# Side-chain replacements in a nanobody against an AsnC family transcriptional regulator

Target, an AsnC family transcriptional regulator (possibly a single domain): MVRAYVLITATAGKALEVVERLRSSPGVIHADAITGEYDVIAEVEAEDIAGIGRLVVERVQSNGVLKTITCLAVQ

Starting nanobody (VHH): EVQLVESGGGLVQPGGSLTLSCAASGFTFSEYDMAWYRQAPGKKRELVAYIDTLGIEIYMKSVKGRFTISRDNAKNSVYLQMNSLRAEDTAVYYCAAFDFEEADEYWGQGTLVTVSS

This is the structural model for those sequences.
Amino acid sequence: MVRAYVLITATAGKALEVVERLRSSPGVIHADAITGEYDVIAEVEAEDIAGIGRLVVERVQSNGVLKTITCLAVQ
Amino acid sequence: EVQLVESGGGLVQPGGSLTLSCAASGFTFSEYDMAWYRQAPGKKRELVAYIDTLGIEIYMKSVKGRFTISRDNAKNSVYLQMNSLRAEDTAVYYCAAFDFEEADEYWGQGTLVTVSS
């Protein structure tokens, strides 16, 4: 399994809606609304590195999400 | 057309060194994470080393300290310096490119590395 953290910029007022959707999405281990430059952080997992990209595009980048930055977990 | 072309594979004795190179074209190289994978006969393809767009490196446990991945964005190239080679490093080595925000995944055709006496 490969793990990654996705930093998410949400549409104004949508951060909690994004968190709720992500918490119910397959492959999303955790999701939280956060303070600072980004609005939501998600911890995701997939079988391989390419699977992280598909998860980001297909499940994370949906309504309420303006931008994502994906960082592989170094472990 | 995207192309990833590996070179530098060959036959080397245990304890020896090789440098693999991967020349990339057809995409904005500096925006892609790059990796080396390997596949030995009868085994799954496995990640060897990974380098992101900022230069952060990840290594599989068995190669850490022996292998070094690097990238040169001016030459659209990624490299794998392999030192202290062992028989278990024998495999076809593949260059790969990833962009997570677009779900892009590109692969080279591979270069054979054989470590044998």
């Amino acid at each position: 399994m490969v793990r990654a953290y996705v930093l998410i910029t949400a549409t104004a007022g949508k951060a909690l809606e994004v968190v709720e959707r992500l918490r119910s999405s397959p492959g999303v281990i955790h999701a939280d609304a956060i303070t600072g430059e980004y609005d939501v952080i998600a911890e995701v997992e997939a079988e391989d590195i390419a699977g992280i990209g598909r998860l980001v595009v297909e499940r994370v980048q949906s309504n309420g999400v303006l931008k994502t930055i994906t960082c592989l977990a170094v472990q | 057309e995207v192309q990833l072309v590996e070179s530098g594979g060959g036959l080397v004795q245990p304890g020896g060194s090789l440098t693999l190179s991967c020349a990339a074209s057809g995409f904005t190289f500096s925006e892609y994470d790059m990796a080396w994978y390997r596949q030995a006969p009868g085994k799954k393809r496995e990640l060897v080393a990974y380098i992101d767009t900022l230069g952060i490196e990840i290594y599989m446990k068995s190669v850490k300290g022996r292998f070094t991945i690097s990238r040169d964005n001016a030459k659209n190239s990624v490299y794998l310096q392999m030192n202290s080679l062992r028989a278990e490093d024998t495999a076809v080595y593949y260059c790969a490119a990833f962009d997570f925000e677009e779900a892009d995944e590109y692969w080279g055709q591979g270069t054979l590395v054989t470590v044998s006496s």

The site combines a helical surface of the target (I49, A50, I52, G53, R54, V56, V57, Q61) with strand residues T68, I69, T70 and L72 and the loop from A73 to Q75. The starting nanobody meets it with framework L47, CDR2 residues Y50 and I58, and CDR3 residues F98, F100, E101, A103 and E105. Numbering is sequential along each chain and follows no antibody scheme. All structures and effects are computed predictions; no binding has been measured. Each mutant is built on, and compared with, the best design so far, called the template.

## Y50->F/F100->L

In the starting design, CDR2 residue Y50 lies against target I49 and L72, while CDR3 residue F100 covers target I49, I52, G53, T70 and L72. Predicted binding is improved, and the mutant becomes the template. F50 keeps both contacts, and L100 keeps all but target I52. Leucine may fit this largely nonpolar patch more easily than a rigid ring, although this comparison cannot separate the two replacements.

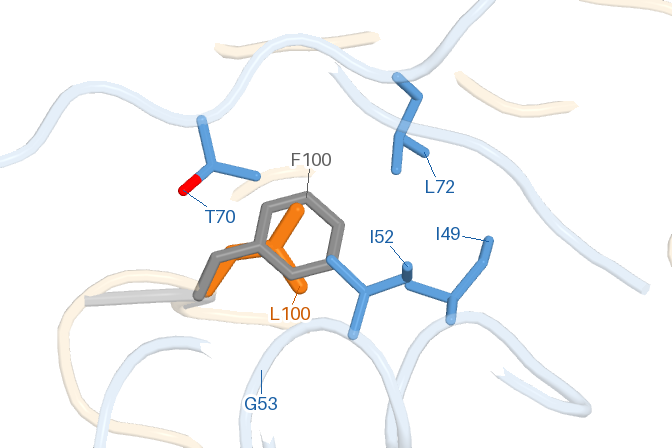
F100->L beside target I49, I52, G53, T70 and L72, with the old side chain in gray, the new one in orange and target residues in blue. Each close-up shows one of several predicted models, with close polar atoms joined by dashes; the text counts only contacts that most of the models share.

## E101->D

E101 in CDR3 hydrogen-bonds to target T68, T70 and the T70 backbone, touches target I69, and uses its own backbone to bond to target Q61. With E101->D in place, modelled binding is stronger, and the replacement is carried forward. D101 retains every hydrogen bond and adds close packing against target T68 and T70. Being one methylene shorter, aspartate probably holds the same charge against the strand with less flexibility to lose.

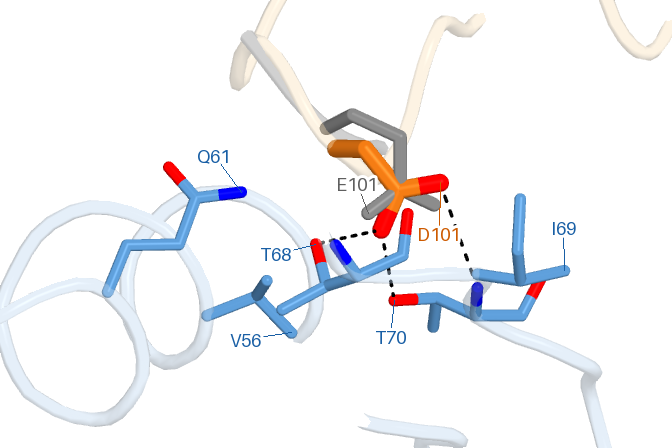
E101->D with target V56, Q61, T68, I69 and T70.

## D101->N/E102->S/A103->G/D104->L

Along this stretch of CDR3, D101 bonds to the target strand, E102 grazes target V57, A103 rests on target G53 and V57, and D104 has no persistent contact. The mutant is predicted to bind far less tightly than the template. N101 loses the hydrogen bond to target T68 and its packing along the strand, and G103 only brushes the helix. S102 and L104 remain peripheral. The losses at 101 and 103 are plausible causes, but neither is isolated here.

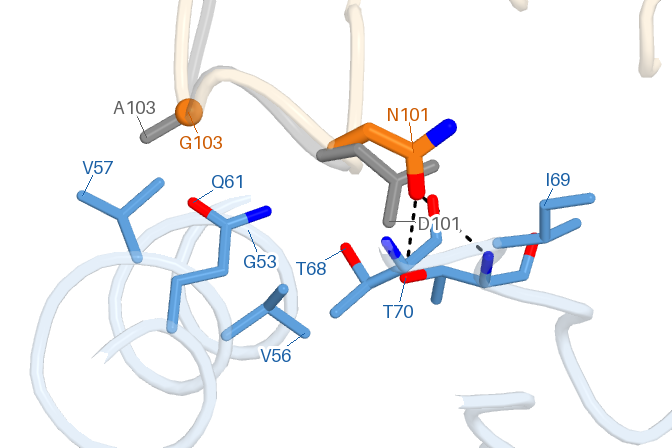
D101->N and A103->G with target G53, V56, V57, Q61, T68, I69 and T70.

## A103->P

The methyl group of binder A103 sits against G53 and V57 on the target helix. In the prediction, binding of the proline mutant is severely impaired. P103 reaches target V57 but not G53, and binder F98 loses its contact with target I49. Proline restricts the backbone and removes an amide hydrogen, so it may distort CDR3 beyond the replaced position.

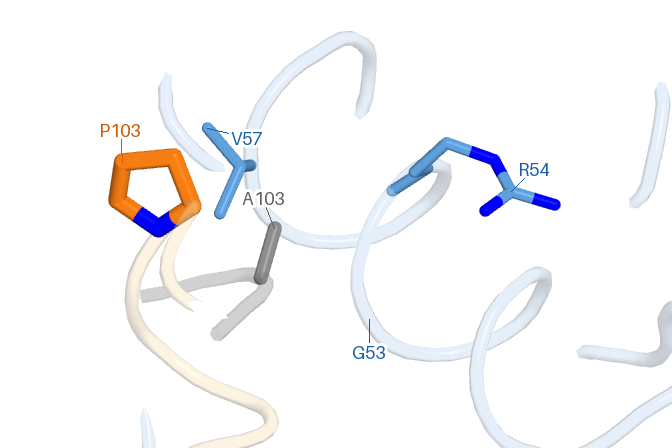
A103->P with target G53, R54 and V57.

## I56->S

I56 in CDR2 makes only glancing contact with target V74. With serine in its place, computed binding is about the same, and the template is retained. S56 has no lasting contact with the target, which suggests that this marginal hydrophobic contact contributes little in the template.

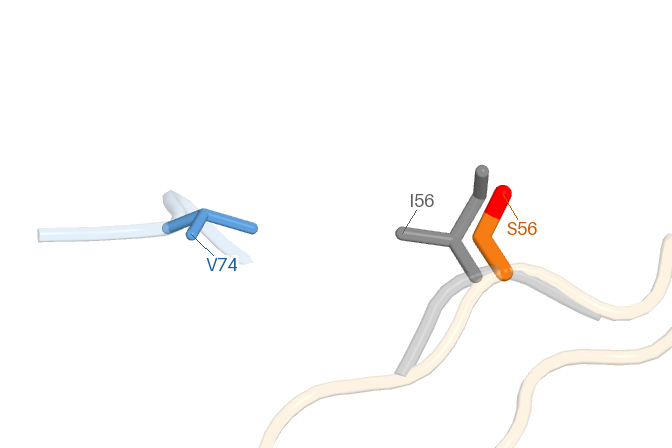
I56->S with target V74.

## F50->Y

Binder F50 lies against target I49 and L72, and this replacement restores the starting tyrosine. The mutant is expected to bind about as tightly as the template, which keeps F50. Y50 touches the same two residues, so the ring appears to matter more than the hydroxyl. By inference, the gain in the first mutant probably comes mainly from F100->L.

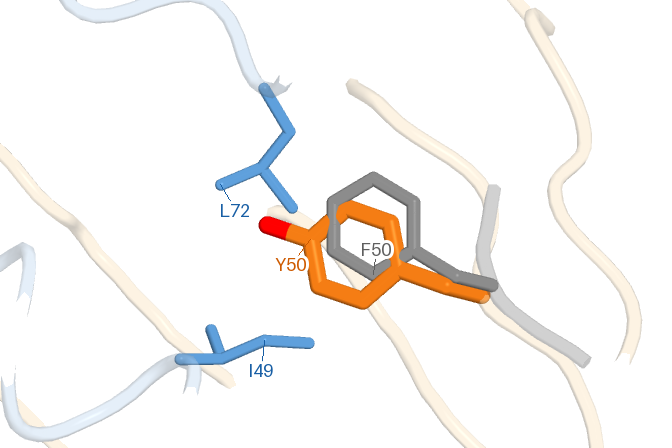
F50->Y with target I49 and L72.

## A103->Q

Here the small binder A103, next to target G53 and V57, gives way to a longer, polar side chain. Predicted binding is greatly impaired. Q103 keeps both contacts and adds target R54, so the contacts alone do not explain the result. One possibility is that the loop lies too close to the helix to accommodate glutamine without strain or burial of its amide.

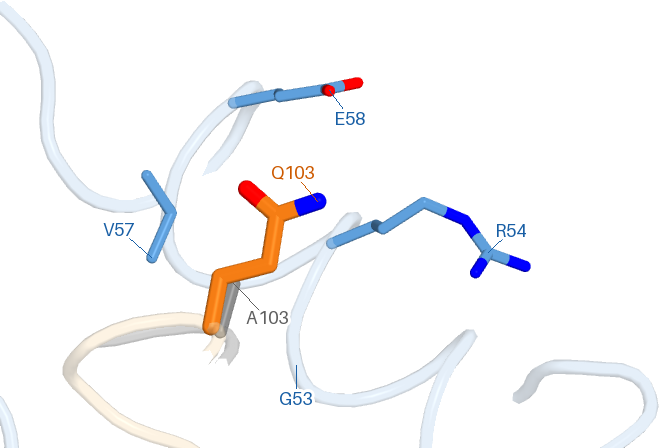
A103->Q with target G53, R54, V57 and E58.

## L100->T

Binder L100 bridges the target's helix (I49, G53) and strand (T70, L72). With L100->T in place, modelled binding is far weaker than for the template. The mutant cannot be placed reliably on the target, so no new contacts can be assigned. Threonine is shorter, polar and branched near the backbone, and probably cannot fill a patch that accepts leucine or phenylalanine.

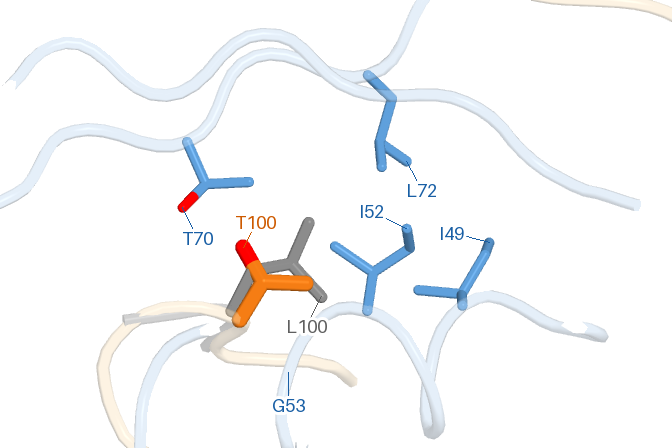
L100->T with target I49, I52, G53, T70 and L72.

## F50->Y/D101->N

Binder F50 contacts target I49 and L72, while D101 packs along target T68 to T70 and hydrogen-bonds to both threonines and to Q61. The mutant is predicted to bind much less tightly than the template. Y50 keeps its contacts, and N101 keeps the hydrogen bonds but loses the packing. Because F50->Y alone is about neutral, D101->N is the likely cause. A neutral amide seems a poor substitute for the carboxylate, which is the stronger acceptor for hydroxyl and backbone NH groups.

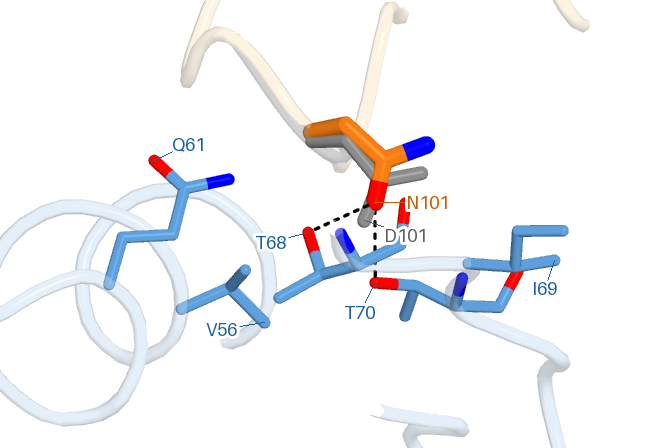
D101->N with target V56, Q61, T68, I69 and T70.

## I58->T/L100->I/D101->F/A103->G

In the template, CDR2 residue I58 touches target V74, L100 spans the target's helix and strand, D101 bonds to the strand, and A103 meets target G53 and V57. Computed binding is severely impaired, and no dependable model of the complex emerges. Phenylalanine cannot make the side-chain hydrogen bonds of D101, which may contribute, but the loss cannot be apportioned among the four replacements.

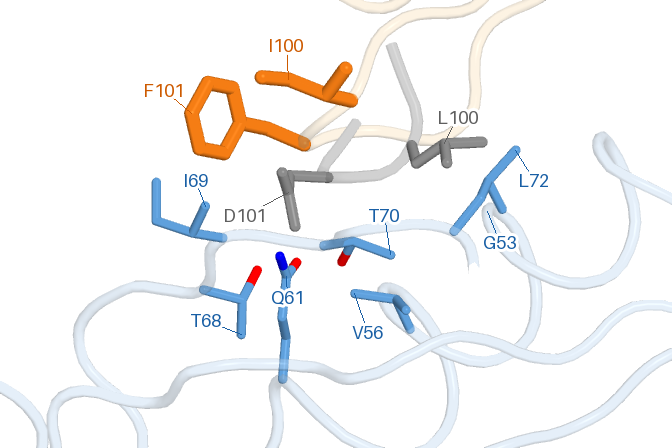
D101->F and L100->I, with the mutant laid onto the template's pose, beside target G53, V56, Q61, T68, I69, T70 and L72.

## F98->S

The ring of F98 in CDR3 covers target I49 and A50. With F98->S in place, predicted binding is weaker than for the template. S98 only skims target I49, and binder A103 loses its contact with target G53. The ring therefore seems both to bury nonpolar surface and to help seat the rest of the loop.

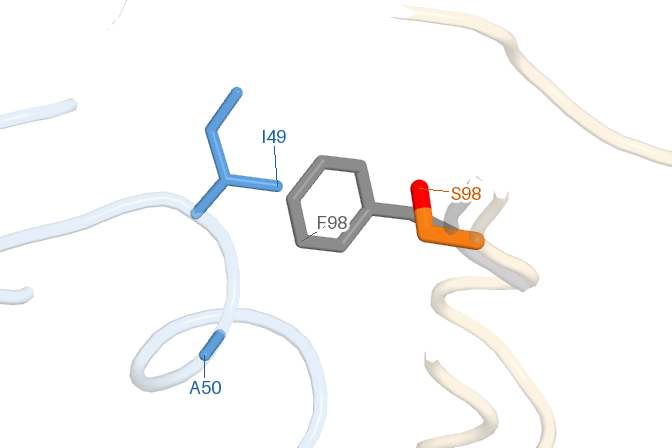
F98->S with target I49 and A50.

## D101->L

Binder D101, whose carboxylate hydrogen-bonds to target T68 and T70, is exchanged for a nonpolar residue of similar shape. The mutant is expected to bind far less tightly than the template. Its position on the target is too uncertain to describe. Leucine offers no side-chain acceptor, so it would presumably leave the strand's polar groups without partners.

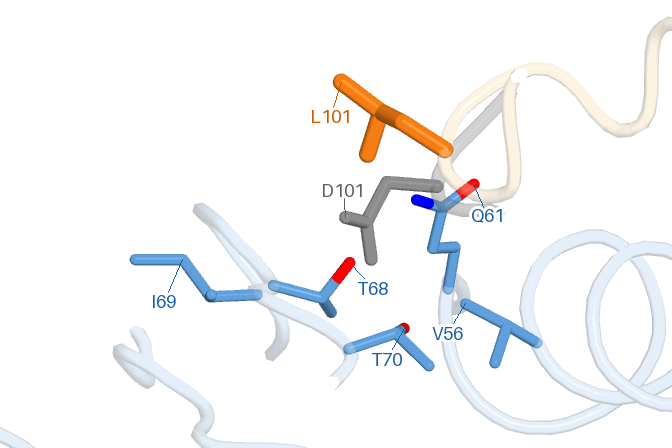
D101->L with target V56, Q61, T68, I69 and T70.

## F98->Y

This replacement adds a hydroxyl to binder F98, which rests on target I49 and A50. Modelled binding is improved, and the mutant becomes the template. Y98 touches the same two residues and shows no new hydrogen bond to the target, so the contacts leave the gain unexplained.

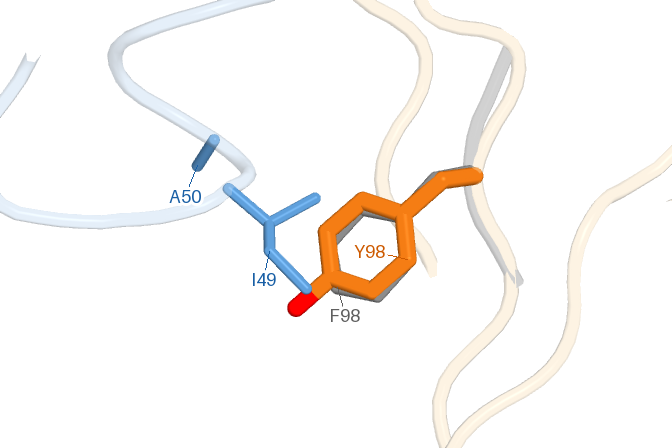
F98->Y with target I49 and A50.

## Y98->F/D101->H

Binder Y98 lies on target I49 and A50, and D101 engages target Q61 and T68 to T70. With both replacements in place, computed binding is far weaker, and no reliable bound arrangement is found. Y98->F undoes the preceding gain, but earlier templates dock well with F98. D101->H is thus the likelier main cause, perhaps because imidazole is bulkier than a carboxylate and lacks its negative charge.

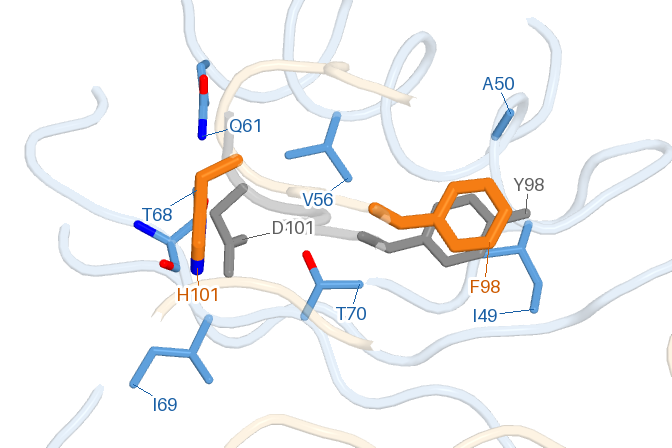
D101->H and Y98->F with target I49, A50, V56, Q61, T68, I69 and T70.

## Y98->W

The single ring of binder Y98, against target I49 and A50, is enlarged to an indole. The mutant is predicted to bind much less tightly than the template. W98 still touches both residues, so no lost contact accounts for the drop. Taken with the serine result, this suggests a size preference, with one six-membered ring fitting better than a smaller or larger group.

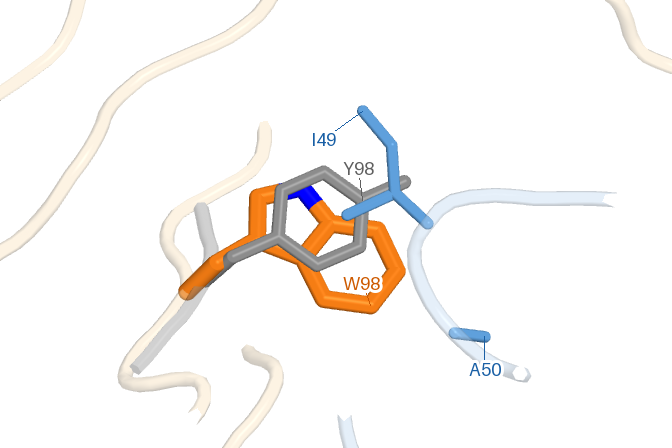
Y98->W with target I49 and A50.

## E31->D/D33->L/I58->N/Y98->F

E31 and D33 in CDR1 make no consistent contact with the target. Binder I58 touches target L72 and V74 in this template, and Y98 touches target I49 and A50. Predicted binding is improved, and all four replacements are carried forward.

D31 stays out of contact, whereas L33 now meets target L72. N58 gives up target L72, keeps V74 and gains a hydrogen bond to the backbone of target Q75. F98 retains the contacts of tyrosine. Elsewhere, binder F50 gains target V74 and binder L100 gains target I52. Wider nonpolar coverage and the added hydrogen bond plausibly explain the gain, although no single replacement can be credited.

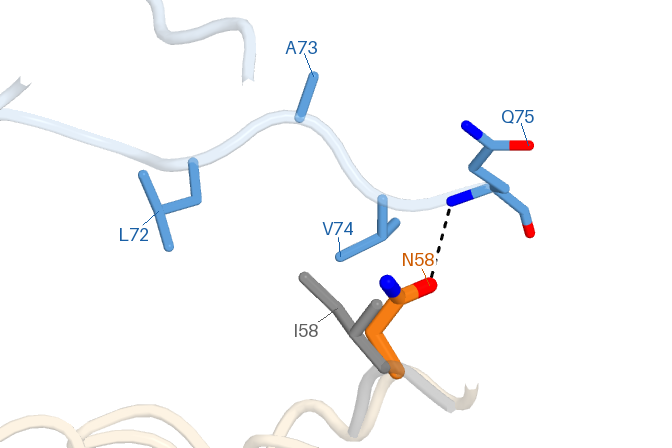
I58->N with target L72, A73, V74 and Q75.

## The resulting design

The last mutant is the best design overall. It carries E31->D/D33->L/Y50->F/I58->N/F100->L/E101->D relative to the start, is predicted to bind far better, and has a confidently modelled interface.

Final sequence: EVQLVESGGGLVQPGGSLTLSCAASGFTFSDYLMAWYRQAPGKKRELVAFIDTLGIENYMKSVKGRFTISRDNAKNSVYLQMNSLRAEDTAVYYCAAFDLDEADEYWGQGTLVTVSS

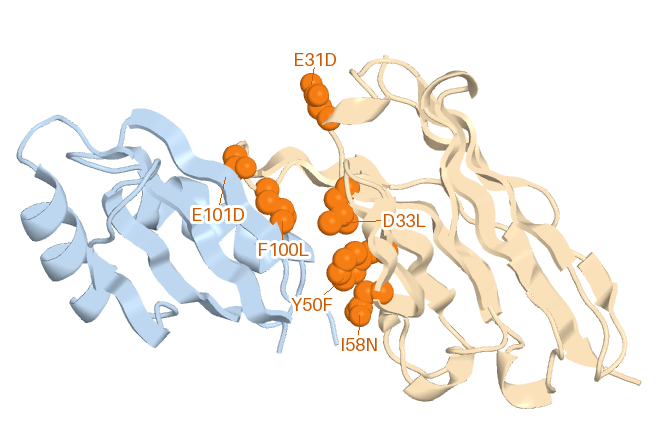
The whole final complex, with the target in pale blue, the binder in pale orange and side chains that differ from the start as orange spheres.

## What this target wants from a binder

The predictions favor nonpolar coverage of target I49, L72 and V74, supplied by binder L33, L47, F50, F98 and L100. Leucine is the favored residue at binder position 100. Position 50 accepts phenylalanine or tyrosine about equally. Position 98 also takes either, with tyrosine ahead in a direct comparison but untested in the final design.

Beside this patch, the predictions favor a short carboxylate, binder D101, against target T68 and T70, and a small side chain, binder A103, against target G53 and V57. At the edges, binder E105 forms a salt bridge with target R54, and binder N58 bonds to the backbone of target Q75. The separate contributions of these two residues, and of L33 and L47, are untested.

The replacements to avoid in the binder are threonine at 100, serine or tryptophan at 98, and proline or glutamine at 103. Every mutant lacking an acidic residue at 101 is predicted to bind far worse, even when its hydrogen bonds appear to be preserved.